# Side-chain preferences at the interface of a minibinder with YbeY

The target was the bacterial endoribonuclease YbeY.

Target sequence: MLEIDNQTPLESDFLLLEKIANVLAPTQIIELVLVSDETIREINKDLRGCDYATDVLSFPLEAIPHTPLGSVVINAPLAQTNALKLGHSLENEIALLFIHGVLHLLGYDHEKDKGEQRQKESELIKAFNLPLSLIERTQD

Starting minibinder: MNARVILPDGSEKRGLIIGENNMTLQIYIRKDDAEFMRKAAIVRETGKIANHEYGEHIMKAKILKVTDTVVELKIIELQ

Predicted structure:
Amino acid sequence: MLEIDNQTPLESDFLLLEKIANVLAPTQIIELVLVSDETIREINKDLRGCDYATDVLSFPLEAIPHTPLGSVVINAPLAQTNALKLGHSLENEIALLFIHGVLHLLGYDHEKDKGEQRQKESELIKAFNLPLSLIERTQD
Amino acid sequence: MNARVILPDGSEKRGLIIGENNMTLQIYIRKDDAEFMRKAAIVRETGKIANHEYGEHIMKAKILKVTDTVVELKIIELQ
Repeated sequence: MLEIDNQTPLESDFLLLEKIANVLAPTQIIELVLVSDETIREINKDLRGCDYATDVLSFPLEAIPHTPLGSVVINAPLAQTNALKLGHSLENEIALLFIHGVLHLLGYDHEKDKGEQRQKESELIKAFNLPLSLIERTQD
Repeated sequence: MNARVILPDGSEKRGLIIGENNMTLQIYIRKDDAEFMRKAAIVRETGKIANHEYGEHIMKAKILKVTDTVVELKIIELQ
């Protein structure tokens, strides 16, 4: 189940993200927070010592009853800028960032695996009929 | 940010759960409310019981630590 806190002017029904969350974590709650670049910069600085507006942050949790699997924080303005630059919709860009963040909540670790996270991202891009150009983006 | 910290005087603030361990939650609170954080520190010092809310569930909690941006709660009763 997806719990959404949209702190931005973005208007969406988020049905695609709900489908993704239901496939990846069918019995658990994922918190999604959409924020401005200023807000994610503050979070990144306060919690990680990095004073820049990153594209996504994720906070995996262990199960205390009634807590989420974790949270994914997405920089919506940056996602919009990147979607325009790359020629795909904002919804698709947010979906890619959300997939990436949720895989981190599930324990995938890009730095320690042998491409398992990137392979899983590619499979999900195909499964949800996202533009295949997103696969090239994840291979950087 | 859907986690709530509710103080005994009824003051409340929403935050983001950023970590948990052994029935303890770390909740990030944005820096825009120093008065709330000051009240939370007093609650910690006096040992009064606070509440944590996520979704429709309210849980009793003890405040273990307060920093500029984080309230750490020990969950002591699940409801």

Every structure and effect described here came from a computed prediction of the interface rather than from measurement.

## The second and third strands

The first mutant combined I18Y, E20A and Y28K and, all told, was predicted to bind more strongly than the starting design. Binder Tyr18 still lay against target Leu47 and Phe59. Ala20 removed a like charge beside target Glu62 and paired with its backbone, while Lys28 took over salt bridges to target Glu42 and Asp46 from binder Arg30 and Lys31. Relief of repulsion may have helped, although no edit was isolated. This mutant became the reference, the best design so far and the parent of each new mutant until it was bettered.

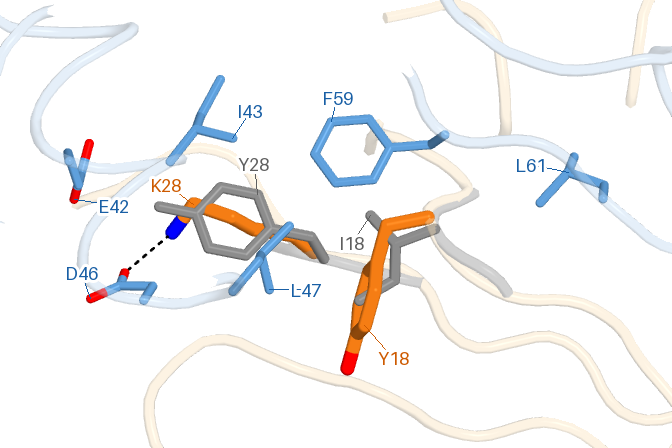
Y28K and I18Y, with old side chains in gray, new ones in orange, and target Glu42, Asp46, Leu47 and Phe59 in blue. Here and below, any dashes link polar atoms that lie close in one sampled model; the discussion ignores those that don't recur across predictions.

With L16F and M23I in place, predicted binding fell sharply. Binder Leu16 had touched target Ile43, Phe59 and Val73, but the bulkier Phe16 missed Val73. Target Ile64 also lost steady contact with binder positions 23 and 25, suggesting that shape mattered as well as hydrophobicity.

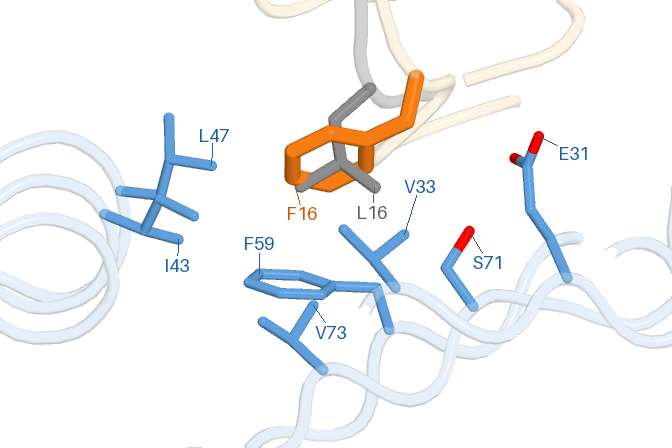
L16F beside target Ile43, Phe59 and Val73.

The pair L25F and K28E greatly weakened predicted affinity. Binder Phe25 reached target Thr67 as well as Ile64, but Glu28 gave up both salt bridges and brought a negative charge close to target Asp46. This acidic helical surface probably disfavored another carboxylate.

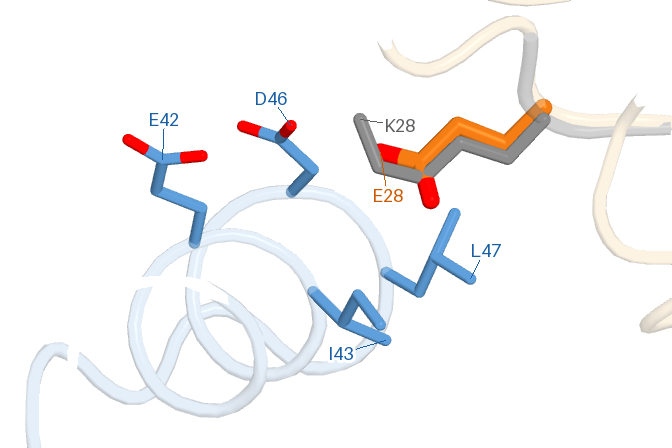
K28E facing target Glu42, Ile43, Asp46 and Leu47.

## The target's strands and adjoining loop

The binder with M23V, L25V and Y54R was expected to bind far less avidly than the reference. It could not be placed reliably, leaving its contacts unknown. The short valines may have failed to reach target Ile64, and arginine removed the ring that had rested on target Glu31 and Pro68.

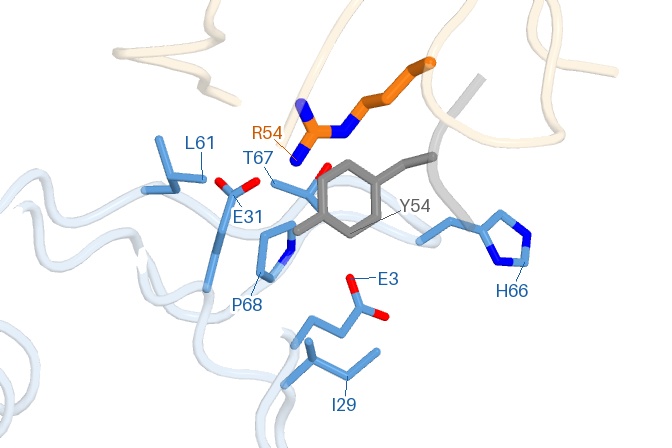
Y54R near target Ile29, Glu31 and Pro68.

Modelled binding, given N2A and Y54K, dropped steeply. Binder Ala2 touched target Glu31 without the former backbone hydrogen bond, and Lys54 left target Glu31 and Pro68 for a backbone hydrogen bond to Glu3. Despite the nearby acids, a positive charge seemed a poor substitute for the ring.

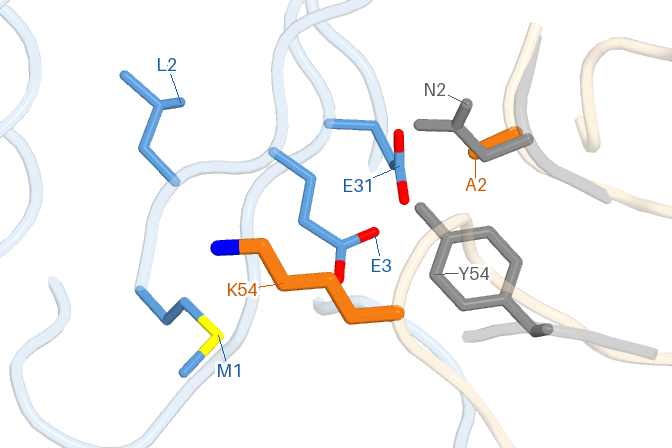
Y54K and N2A near target Glu3 and Glu31, with the old binder laid onto the new pose.

Taken together, M1Y, L16F and H57N gave much weaker predicted binding. Binder Tyr1 added contact with target Val33, and Asn57 preserved the hydrogen bond to target His66. Phe16 gained target Leu47 but again lost Val73, hinting at a poor fit for the ring, while binder Lys28 lost its bridge to target Glu42.

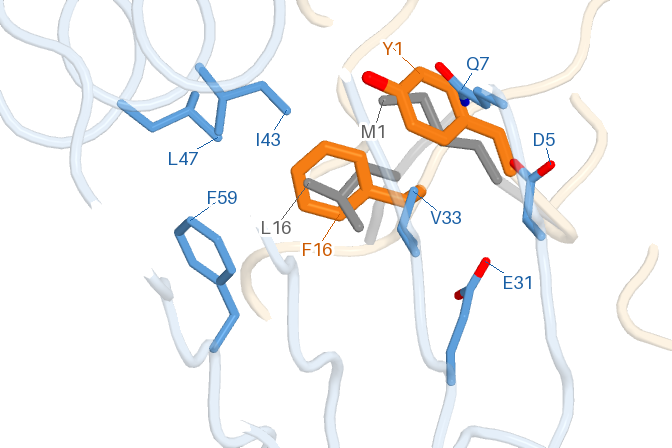
L16F and M1Y among target Asp5, Val33, Ile43, Leu47 and Phe59.

With L16K, I17F and Y18F in place, computed binding fell heavily, and no dependable complex emerged. The replaced residues had covered target Ile43, Leu47, Phe59, Leu61 and Val73. Burying Lys16 in this nonpolar patch would probably be costly, though the other edits may have contributed.

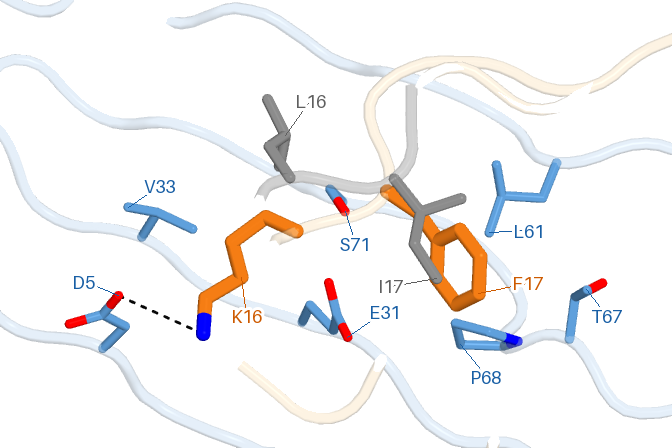
L16K and I17F near target Val33, Leu61, Pro68 and Ser71.

The edits M1Y and H57Q weakened predicted affinity. Binder Tyr1 kept the backbone hydrogen bond to target Asp5 and added Val33, whereas Gln57 touched target His66 without hydrogen bonding to it. Either the missing bond or the bulkier terminus could have been responsible.

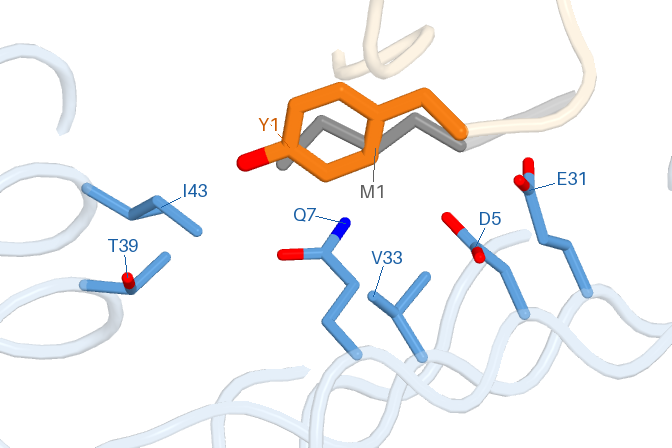
M1Y beside target Asp5, Gln7 and Val33.

The binder carrying N2R and A20F was expected to bind much less avidly than the reference. Its Arg2 gained a salt bridge to target Glu3. Phe20 reached target Ile64 and Thr67 but lost the backbone pairing with Glu62, and binder Met23 and Leu25 came away from Ile64, perhaps crowded out by the ring.

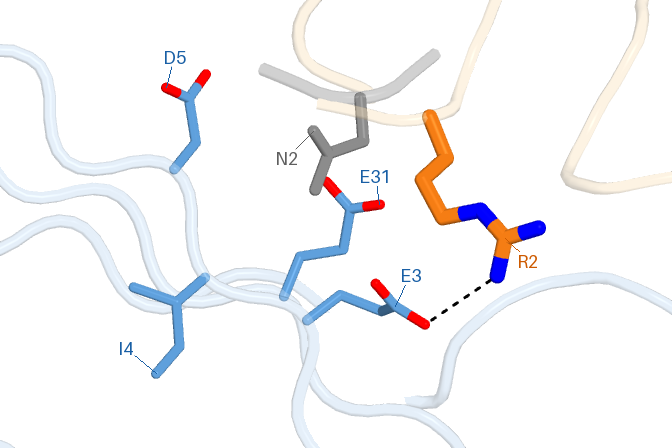
N2R beside target Glu3, Asp5 and Glu31.

Predicted binding, given Y54F and H57S, stayed about level. Binder Phe54 retained target Glu31 and Pro68 and added Glu3 and Ile29, while Ser57 still hydrogen bonded to target His66. The tyrosine hydroxyl and histidine ring appeared dispensable here, but neither edit was carried forward.

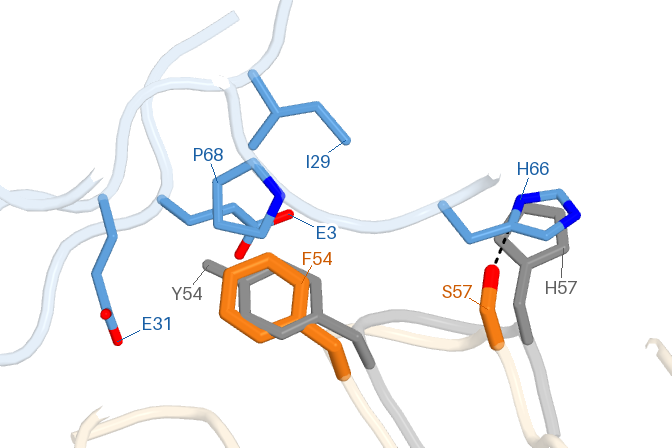
Y54F and H57S with target Glu3, Ile29, Glu31, His66 and Pro68.

## The target's helical face and the loop from Leu61 to Pro68

Overall, the K28Y and L78I mutant was predicted to bind more strongly, and it became the reference. The restored binder Tyr28 lay across target Ile43, Asp46 and Leu47, trading two salt bridges for a hydrogen bond to Asp46, which regained binder Lys31 as a partner. Ile78, like leucine, touched target Pro65. A ring with a polar tip plausibly suited this partly hydrophobic surface, so the first mutant's gain may have come from positions 18 or 20.

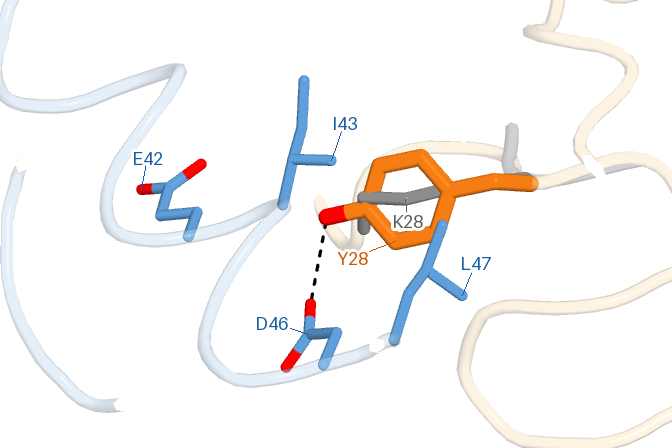
K28Y against target Glu42, Ile43, Asp46 and Leu47.

With I17L, G55L and T69N in place, predicted binding rose, and all three edits passed into the reference. Binder Leu17 kept target Leu61 and added Pro68 and a backbone hydrogen bond to Ser71. Leu55 reached target Glu3, where glycine had made no lasting contact, and Asn69 turned a glancing contact with target Asp46 into a hydrogen bond. Any of these could have helped.

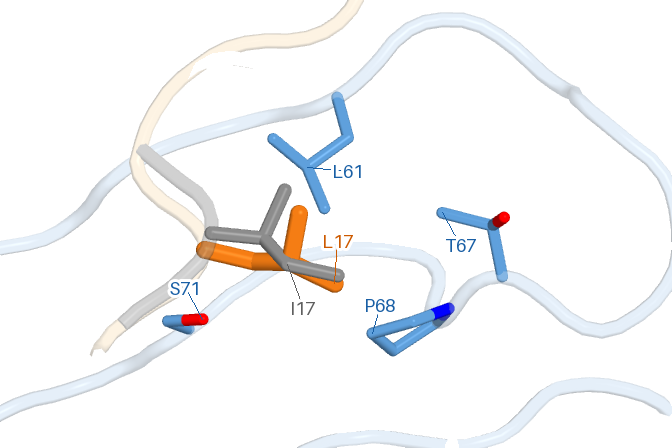
I17L among target Leu61, Thr67, Pro68 and Ser71.

Introducing T24F and H57S severely weakened predicted affinity and left the binding mode unresolved. Binder Thr24 had only grazed target Ile64, while His57 had hydrogen bonded to target His66. Because Ser57 had been tolerated earlier, Phe24 was the likelier cause, although the background differed.

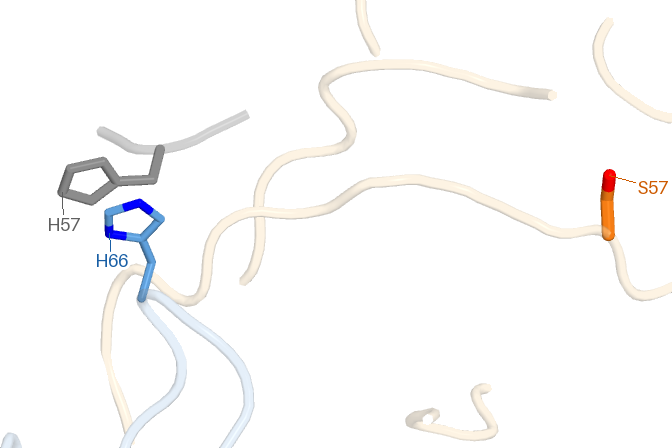
H57S beside target His66, with the mutant laid onto the earlier design's pose.

The binder with N22D, L25K and Y28N was expected to bind far less avidly than the reference. Its Asp22 remained marginal to target Glu62, and Lys25 gained hydrogen bonds to target Thr67 and the His66 backbone. The small Asn28, however, kept only target Leu47, and losing Ile43 and Asp46 may have outweighed those bonds.

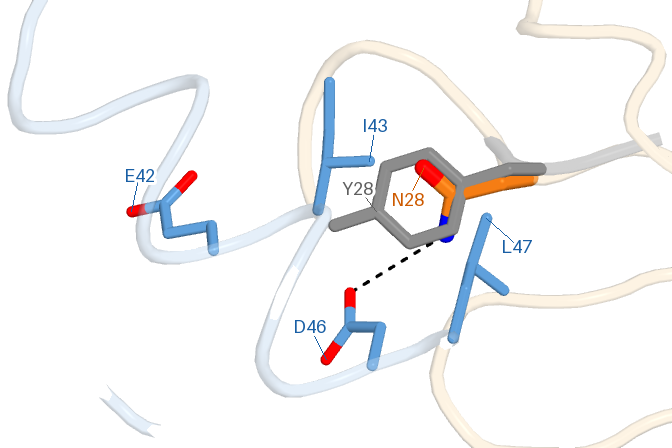
Y28N facing target Glu42, Ile43, Asp46 and Leu47.

Computed binding, given L17I and G19K, dropped markedly. Binder Ile17 lost target Pro68 and Ser71, and neighboring Leu16 lost target Ile43 and Val73. Lys19, like glycine, only brushed target Leu61. This fitted a preference for leucine over β-branched isoleucine at position 17, though replacing the glycine may also have disturbed the strand.

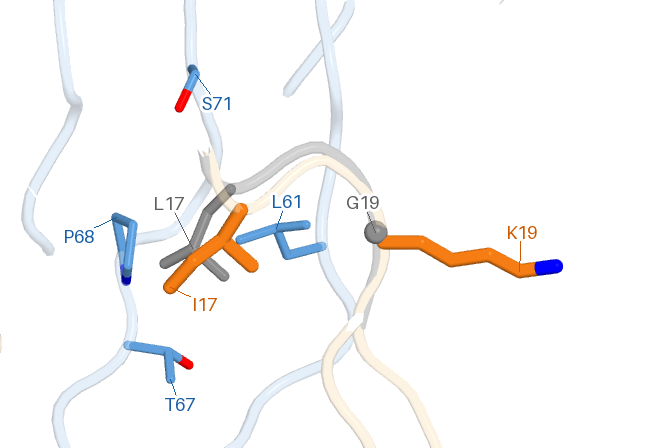
L17I and G19K near target Leu61, Thr67, Pro68 and Ser71.

## The binder's loops and termini

All told, the V43L and L55E mutant was predicted to bind much more weakly, with no reliable placement. Binder Leu55 had rested on target Glu3, which glutamate might repel. Val43, in the binder's helix, had made no steady target contact, so the interface could not explain any effect of that edit.

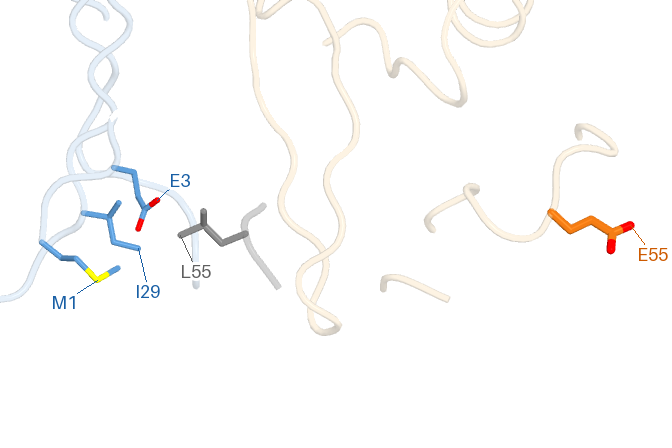
L55E near target Met1, Glu3 and Ile29, with the mutant laid onto the earlier design's pose.

With T24K and R30L in place, modelled binding fell steeply, and the binder's position became uncertain. Leucine could supply neither the hydrogen bond from binder Arg30 to target Thr39 nor its salt bridge with Glu42. Replacing binder Thr24, at the fringe of target Ile64, may also have mattered.

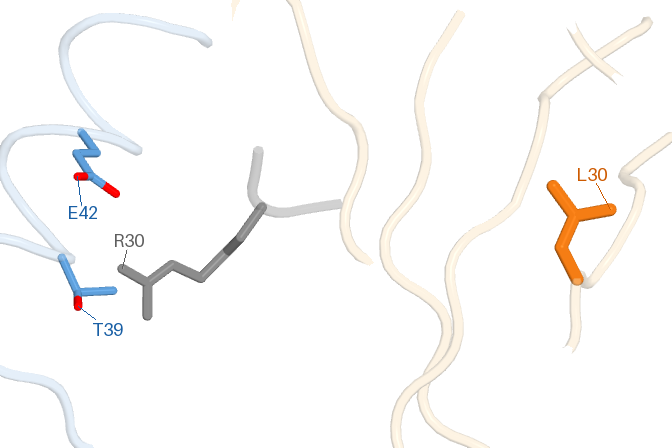
R30L beside target Thr39 and Glu42, with the mutant laid onto the earlier design's pose.

The combination of M1R, N69R and I78K greatly reduced predicted affinity and gave no trustworthy structure. Binder Met1 and Ile78 had covered target Val33 and Pro65, nonpolar partners probably ill suited to charged residues. Arg69, though complementary in charge to target Asp46, may have been too long to replace the asparagine's hydrogen bond.

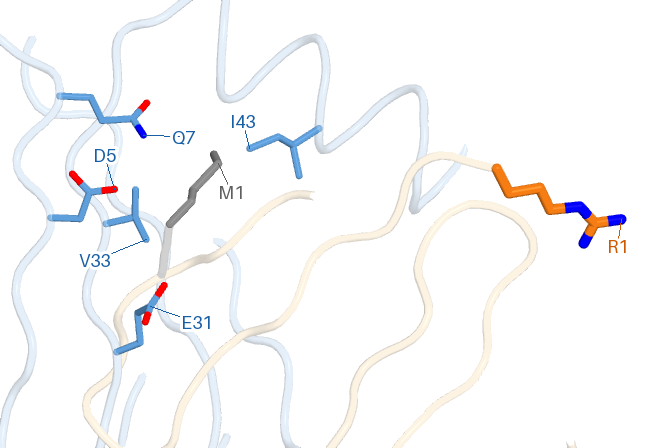
M1R near target Asp5, Glu31 and Val33, with the mutant laid onto the earlier design's pose.

## The interface as a whole

The best design carried I17L, I18Y, E20A, G55L, T69N and L78I, with Tyr28 restored. Its interface was modelled with confidence, and it was predicted to bind far more strongly than the starting design.

Final sequence: MNARVILPDGSEKRGLLYGANNMTLQIYIRKDDAEFMRKAAIVRETGKIANHEYLEHIMKAKILKVTDNVVELKIIEIQ

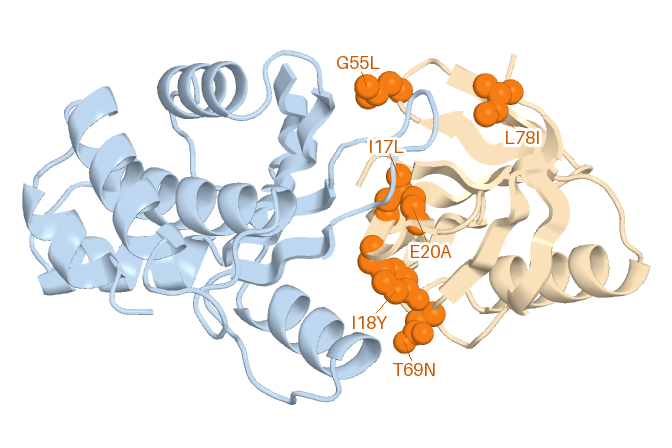
The final complex, with the target in pale blue, the binder in pale orange and side chains differing from the start as orange spheres.

Because edits always came in groups, preferences at single positions remained inferences. The predictions favored a hydrophobic binder strand, with Leu16 on target Ile43, Phe59 and Val73, Leu17 on Leu61 and Pro68, Tyr18 on Leu47 and Phe59, and a small Ala20 pairing with the Glu62 backbone. Against the target's acidic helical face, they favored binder Tyr28, supported by positive Arg30 and Lys31 and polar Asn69. Elsewhere on the binder, they favored an aromatic ring at 54, a hydrogen-bonding partner for target His66 at 57, and nonpolar residues at 1, 23, 55 and 78.

The predictions argued against phenylalanine at binder positions 16 and 20, an acidic or short side chain at 28, and charges at 1, 16, 54, 55 or 78. Mutants that replaced binder Asn2, Gly19, Met23, Thr24, Leu25 or Arg30 were also all predicted to bind much more weakly.